Q: How does a binder grip a site where greasy side chains lie among acids, lysines and histidines, spread over helices and a terminal loop? The target is a Bet v I/Major latex protein domain-containing protein from Lithospermum erythrorhizon.

Its sequence: MGLRGKESKQIEIKCDDNLFFEVLRYGLSHVSKLSPETIQGCDLVEGQWGAVGCVICWNFNCDGKENVAKEMISVIDEKNRLMEFKVIEGDMMKAYKSFVSTFQSANNTVTWTIEYEKTNENVPNPTSLLELLAKITRDIDINHQAIPGLAANN

The starting 94-residue minibinder: SEVYTLTIEKEGYVFDLIGRKVKEDGEHYAYILVFIENPKGEVVPQLLPFPLEEELQDDNKKELFVEYFLEQADKFADEYLEYAKEQEELEENQ

Folding the sequences together gives this model.
Amino acid sequence: MGLRGKESKQIEIKCDDNLFFEVLRYGLSHVSKLSPETIQGCDLVEGQWGAVGCVICWNFNCDGKENVAKEMISVIDEKNRLMEFKVIEGDMMKAYKSFVSTFQSANNTVTWTIEYEKTNENVPNPTSLLELLAKITRDIDINHQAIPGLAANN
Amino acid sequence: SEVYTLTIEKEGYVFDLIGRKVKEDGEHYAYILVFIENPKGEVVPQLLPFPLEEELQDDNKKELFVEYFLEQADKFADEYLEYAKEQEELEENQ
Repeated sequence: MGLRGKESKQIEIKCDDNLFFEVLRYGLSHVSKLSPETIQGCDLVEGQWGAVGCVICWNFNCDGKENVAKEMISVIDEKNRLMEFKVIEGDMMKAYKSFVSTFQSANNTVTWTIEYEKTNENVPNPTSLLELLAKITRDIDINHQAIPGLAANN
Repeated sequence: SEVYTLTIEKEGYVFDLIGRKVKEDGEHYAYILVFIENPKGEVVPQLLPFPLEEELQDDNKKELFVEYFLEQADKFADEYLEYAKEQEELEENQ
């Protein structure tokens, strides 16, 4: 109870929900260029992009501090544009015994939900990590564009 | 569901294209996700429609689907480069 928690945040986006989901599923290798202030590295270390069970090593900046984490994509639900990321290794495991983030996009709104268990009482709630996910979301949204007049872009 | 990838490097741009063909719940469709990196390293994601003609739906003719994907990828890259040149010209004339 005191060590376990759940926080959510909704972010309105201008990008199409389907495009946004596809960026998260197949385009995570580009996130360091889409959100360079937050993500400095994103490496596939096991499996394949867009597949359940793939493992991604993240180099990221949170509150001015550099961090490394490995996440496994544990759920991909195409119909509901939902993905679940499970932290399995890295600096975050010093503070959290478990940390799971869930993405969903619907009605031009991204919902991030984090569920966690702290290693001890002195660990602060991970609100800054939720804000980091929100910033990544906004940075991806800002970079989307429509290109008029291209046949494949209709 | 099938996934096809291609990288096109041309005129200092990089196009990373992911083509998907999806057969699910009575629906059969395709699309292209592309990441366009300009010479400054800035990336723009795009989702392109891929009209899936009946002959491209045949799982025994995967080579035909791949050939069409490659053609659409090359066409998009060339059209985007022309678009980019037009935008540069507009900026220079301001």

A: It has to cover nonpolar surface while giving polar groups suitable partners. Every structure and outcome here is computed, and none is measured. Each mutant is compared with the template, the best design so far.

Q: What is the expected outcome of the binder mutation Val43Phe?

A: The prediction is diminished binding. On strand 4, valine rests against target Lys33 and Leu34. Phenylalanine keeps both and reaches target His30, but binder Asp25, Glu37 and Leu47 each lose a contact. The ring may be too bulky to fit without disturbing them.

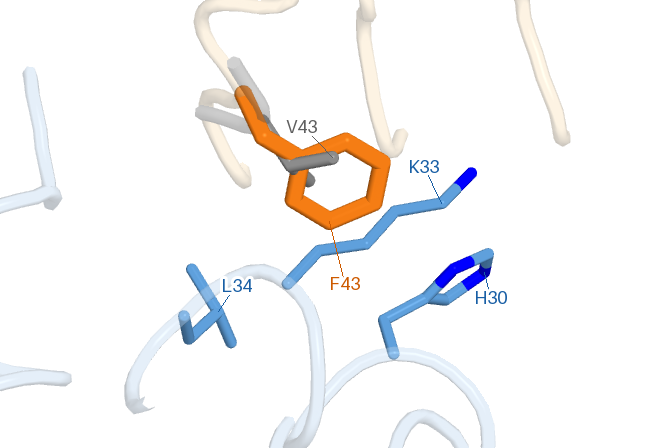
Val43Phe near target His30, Lys33 and Leu34, with the old side chain gray, the new one orange and target residues blue. Throughout, dashed lines are the polar contacts of just the one model drawn; the discussion ignores those that don't recur across predictions.

Q: Is Asp25Glu with Phe35His and Leu47Tyr better, worse or a tie?

A: Predicted to be far worse, with no reliable placement of the binder. In the template, Asp25 pairs with target Lys79, Phe35 covers target Val23, Gly27 and His30, and Leu47 meets target Asn18 and Leu19. Adding polarity at two hydrophobic contacts may hurt, but no single mutation can be blamed.

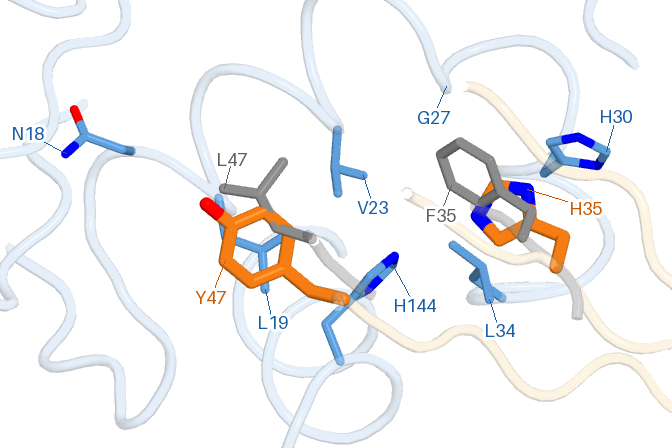
Phe35His and Leu47Tyr with target Asn18, Leu19, Val23 and His30.

Q: Would a mutant with Val43Pro, Val66Leu and Gln87Leu be expected to bind better or worse than the template?

A: Far worse, by prediction. Proline still touches target Lys33 and Leu34, and the two helix positions have no steady target contact before or after. However, the binder shifts, and its Asp16 loses a hydrogen bond to target His30. Proline could distort strand 4, though its effect isn't isolated.

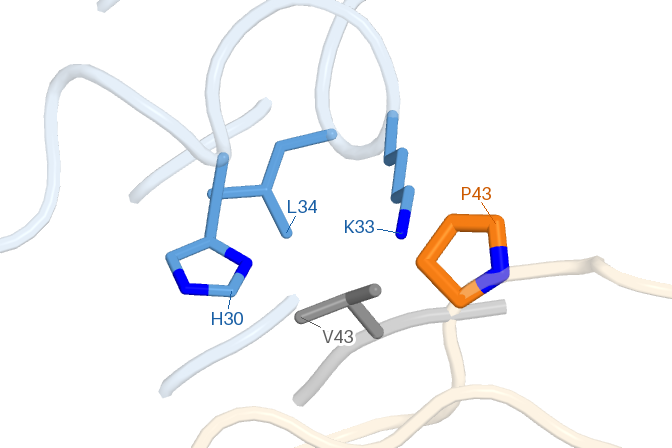
Val43Pro with target His30, Lys33 and Leu34.

Q: Is Glu79Gln predicted to improve binding?

A: No, predicted binding is about the same. This helix position goes from grazing target Leu150 to resting against it, while binder Asp25 loses its salt bridge. The mutation isn't kept.

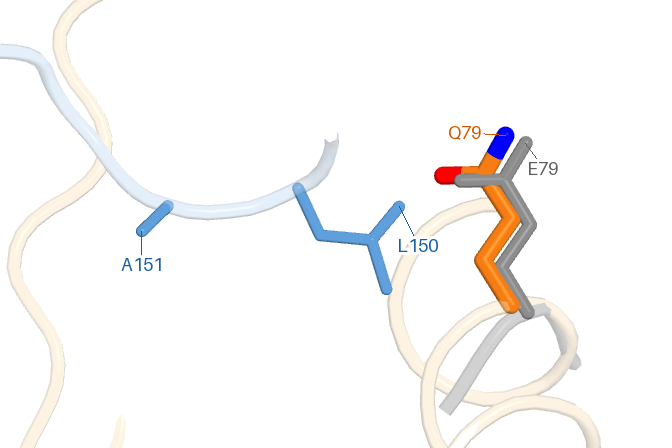
Glu79Gln with target Leu150 and Ala151.

Q: What should we expect from Val3Thr, Glu24Lys and Pro45Ala together?

A: Weaker binding is expected. Lysine removes a like-charge pairing with target Glu78 but finds no steady partner. Threonine only brushes target Tyr26, where valine sits snugly, and alanine hardly reaches target Val23, Asn143 and His144, which proline covers. The lost packing plausibly outweighs any charge relief.

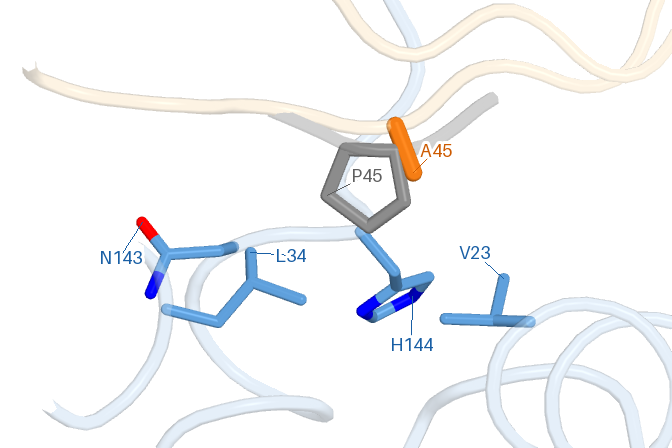
Pro45Ala with target Val23, Leu34, Asn143 and His144.

Q: How would you tag Phe76Met: better, worse or tie?

A: A predicted tie, so the template stays. This helix position loses its contact with target Leu150, while binder Ile18 gains one with target Tyr26. The ring seems dispensable here.

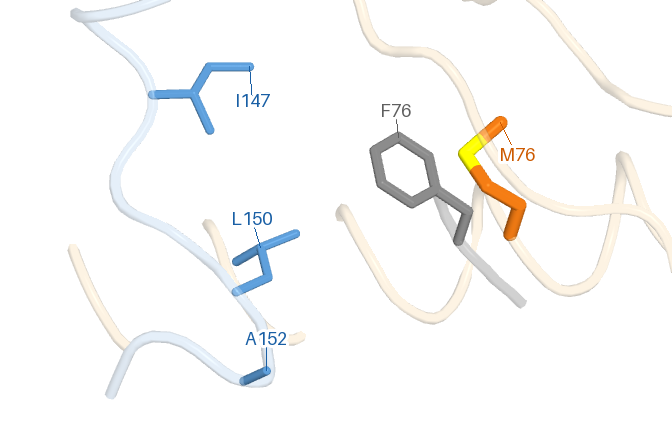
Phe76Met with target Ile147, Leu150 and Ala152.

Q: Would combining Phe35Leu, Glu37Arg and Leu47Lys strengthen or weaken modelled binding?

A: It is predicted to weaken it greatly, leaving no trustworthy bound arrangement. Binder Glu37 normally forms a salt bridge with target Lys33, which arginine could repel, and lysine brings charge to the spot beside target Leu19. Either may contribute, as may losing the ring at binder position 35.

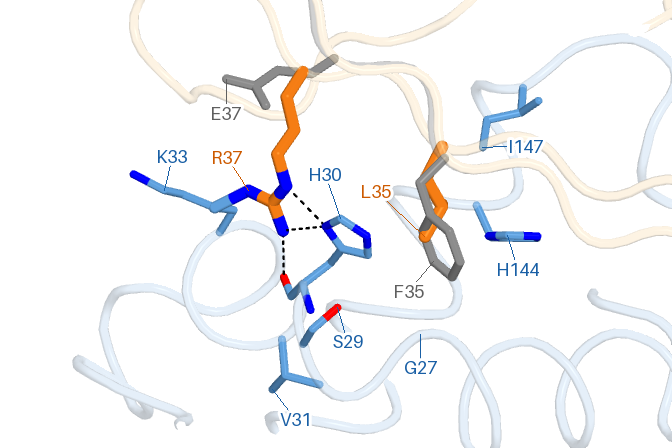
Phe35Leu and Glu37Arg with target Gly27, His30 and Lys33.

Q: Is the mutant with Glu24Tyr, Leu33Lys and Leu47Val an improvement?

A: No, a large predicted regression, and the binder's position is too uncertain to read new contacts. The mutations remove an acid near target Glu78, replace a leucine lying against target Glu22, and shorten the side chain that meets target Asn18 and Leu19. Losing both leucines' packing is a plausible cause.

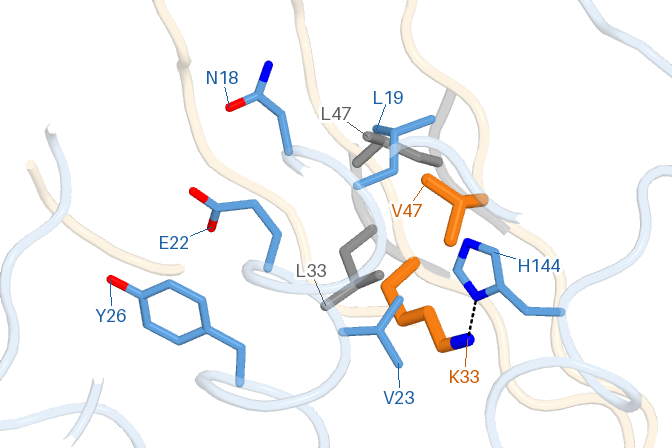
Leu47Val and Leu33Lys with target Asn18, Leu19, Glu22 and Val23.

Q: What is the likely effect of Tyr31Arg?

A: Binding is predicted to improve, and this mutant becomes the template. On strand 3, tyrosine hydrogen-bonds to target Glu22. Arginine forms a salt bridge with that acid and a hydrogen bond to target Asn18. Binder Ile18, Leu33 and Leu47 gain packing, although Asp16, Arg20 and Asp25 each lose a polar contact. A long, positive side chain seems well suited to this neighboring acid and amide.

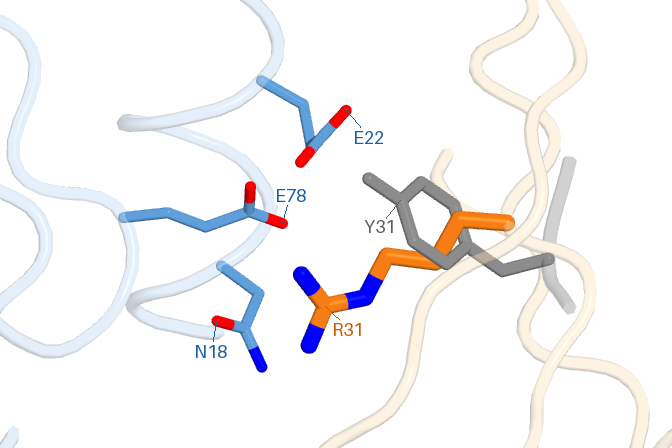
Tyr31Arg with target Asn18, Glu22 and Glu78.

Q: Better, worse or tie for Leu47Phe?

A: Far worse in the prediction. Both side chains reach from strand 4 to target Asn18, Leu19 and Glu22. Binder Pro45 loses touch with target Leu34, but other contacts appear, so the contacts don't explain so large a drop. Leucine's shape may simply fit better.

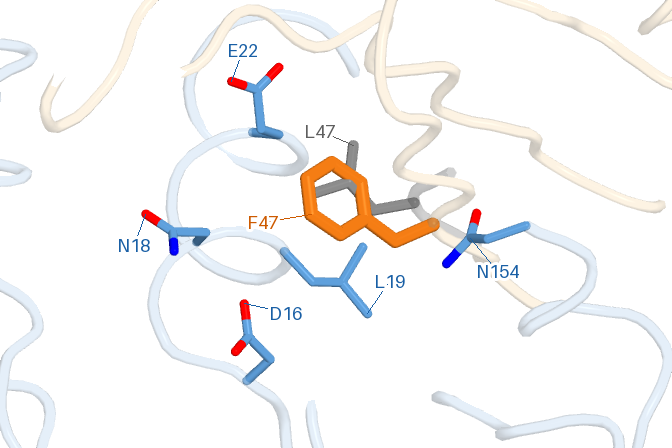
Leu47Phe with target Asn18, Leu19 and Glu22.

Q: Would the binder do better or worse with Asp16Glu?

A: Neither; expected binding is about the same. Both acids lie against target His30 from strand 2. The longer one adds a hydrogen bond, perhaps too exposed to water to matter, and isn't kept.

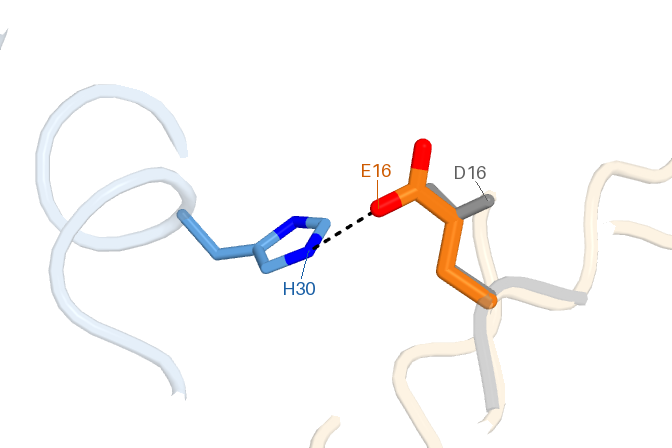
Asp16Glu with target His30.

Q: Does Phe35Leu alone bring an improvement?

A: No, modelled binding is neither better nor worse, and phenylalanine stays. Leucine keeps target His30 but gives up Val23 and Gly27, while binder Asp16 and Glu37 gain contacts. This suggests that the earlier mutant containing it suffers mainly from Glu37Arg, Leu47Lys or the combination, although the template differs.

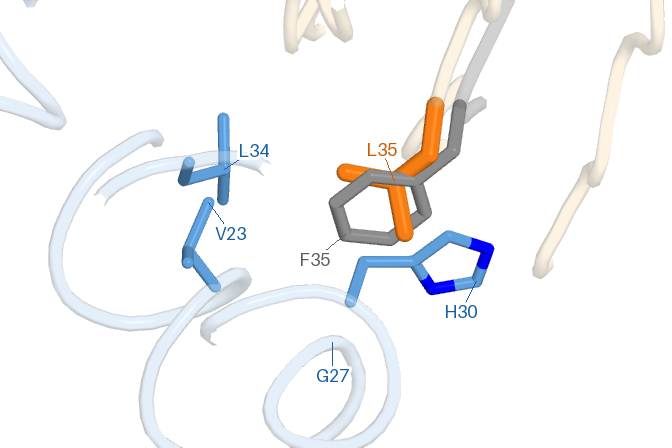
Phe35Leu with target Val23, Gly27, His30 and Leu34.

Q: What outcome is expected for Ile18Val?

A: Predicted binding is essentially unchanged, so isoleucine stays. Either side chain on strand 2 reaches target Tyr26, so the extra carbon appears to add little.

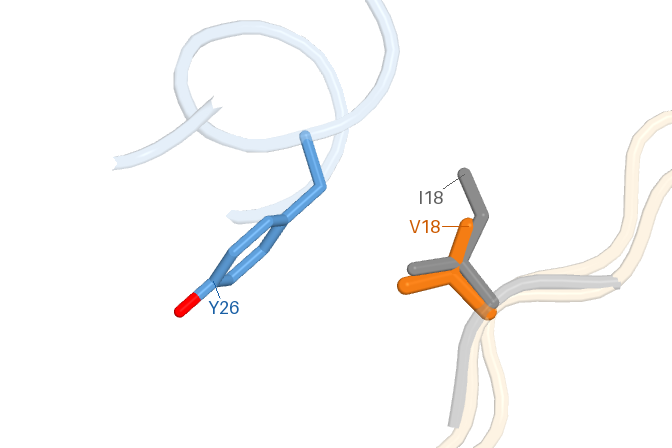
Ile18Val with target Tyr26.

Q: Which tag fits Pro45Val: better, worse or tie?

A: Better, according to the prediction, and it joins the template. Proline touches target Leu34, Asn143 and His144, and its backbone hydrogen-bonds to that histidine. Valine sits against target Leu19 and His144 and makes backbone-to-backbone hydrogen bonds with target Asn143 and Gln145. Unlike proline, it has a backbone NH and favors strands, which probably helps strand 4 pair with the target. Alanine has that NH too, so valine's bulk may also matter, though the alanine mutant carries other mutations.

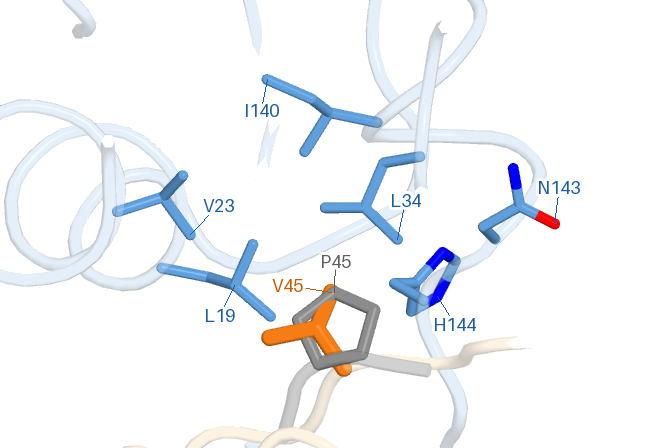
Pro45Val with target Leu19, Leu34, Asn143 and His144.

Q: Would a mutant with Lys23Glu, Pro49Glu and Glu79Gln be expected to bind better or worse than the template?

A: Better, by prediction, and all three are carried forward. Glutamine keeps the contact with target Leu150 and adds a hydrogen bond to the backbone of target Ala151. Binder position 23 has no steady contact either way. Position 49 trades a faint touch on target Ala152 for a seemingly unfavorable approach to target Asp16. The new bond may help, but Glu79Gln alone ties on the starting template, so the credit can't be assigned.

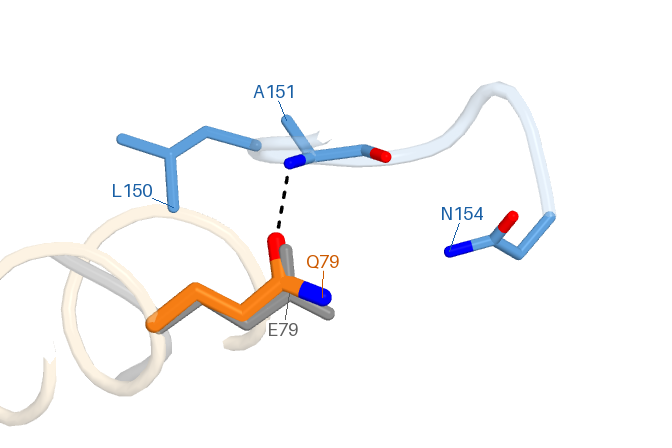
Glu79Gln with target Leu150, Ala151 and Asn154.

Q: Does Gln79Tyr represent an improvement?

A: No, computed binding is about level, so glutamine stays. Tyrosine touches target Ile147 as well as Leu150, and hydrogen-bonds to the backbone of target Pro148 instead of Ala151. It looks like an even trade.

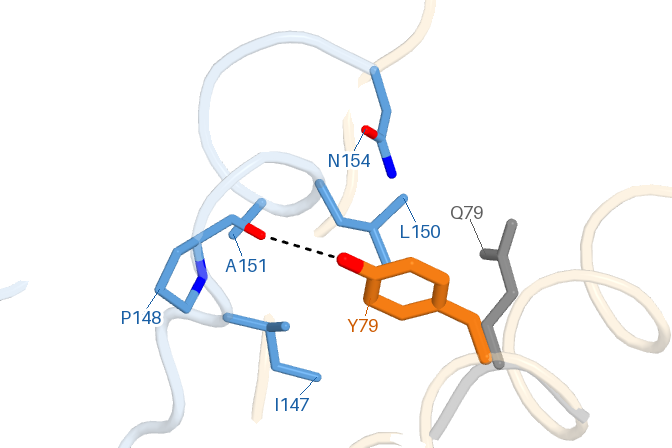
Gln79Tyr with target Ile147, Pro148, Leu150 and Ala151.

Q: Which design is best overall?

A: The one carrying Lys23Glu, Tyr31Arg, Pro45Val, Pro49Glu and Glu79Gln. It is predicted to bind far better than the start, with a confidently modelled interface.

Its sequence: SEVYTLTIEKEGYVFDLIGRKVEEDGEHYARILVFIENPKGEVVVQLLEFPLEEELQDDNKKELFVEYFLEQADKFADQYLEYAKEQEELEENQ

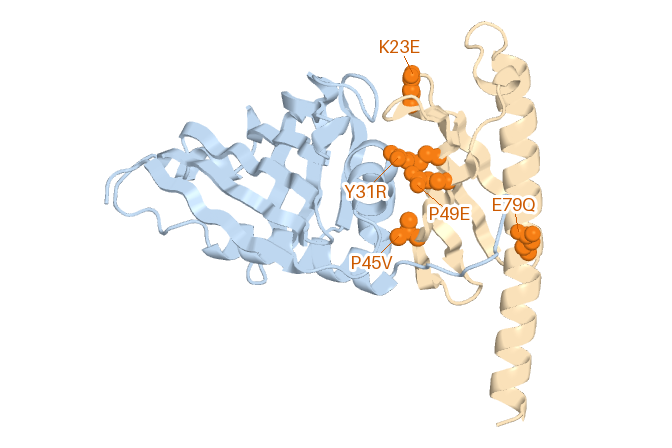
The final complex, with the target pale blue, the binder pale orange and side chains that differ from the start as orange spheres.

Q: So what does this target want from a binder?

A: The predictions most clearly favor arginine at binder position 31, facing target Glu22 and Asn18, and valine at 45, whose backbone pairs with target Asn143 and Gln145. They also favor keeping leucine at 47, against target Asn18, Leu19 and Glu22, and a compact valine at 43, beside target Lys33 and Leu34. Binder Leu33 and Glu37 seem worth keeping, though they change only alongside other mutations.

There is more latitude at binder positions 18, 35 and 76, which each tolerate another hydrophobic side chain, and at 79, where glutamine or tyrosine can bond to the backbone of the target's terminal loop.

The predictions argue against phenylalanine at binder positions 43 and 47 and, less directly, against proline at 43, alanine at 45, and polar or charged replacements at 33, 35 and 47. They favor matched charge, backbone pairing and side chains of fitting size over simply adding contacts.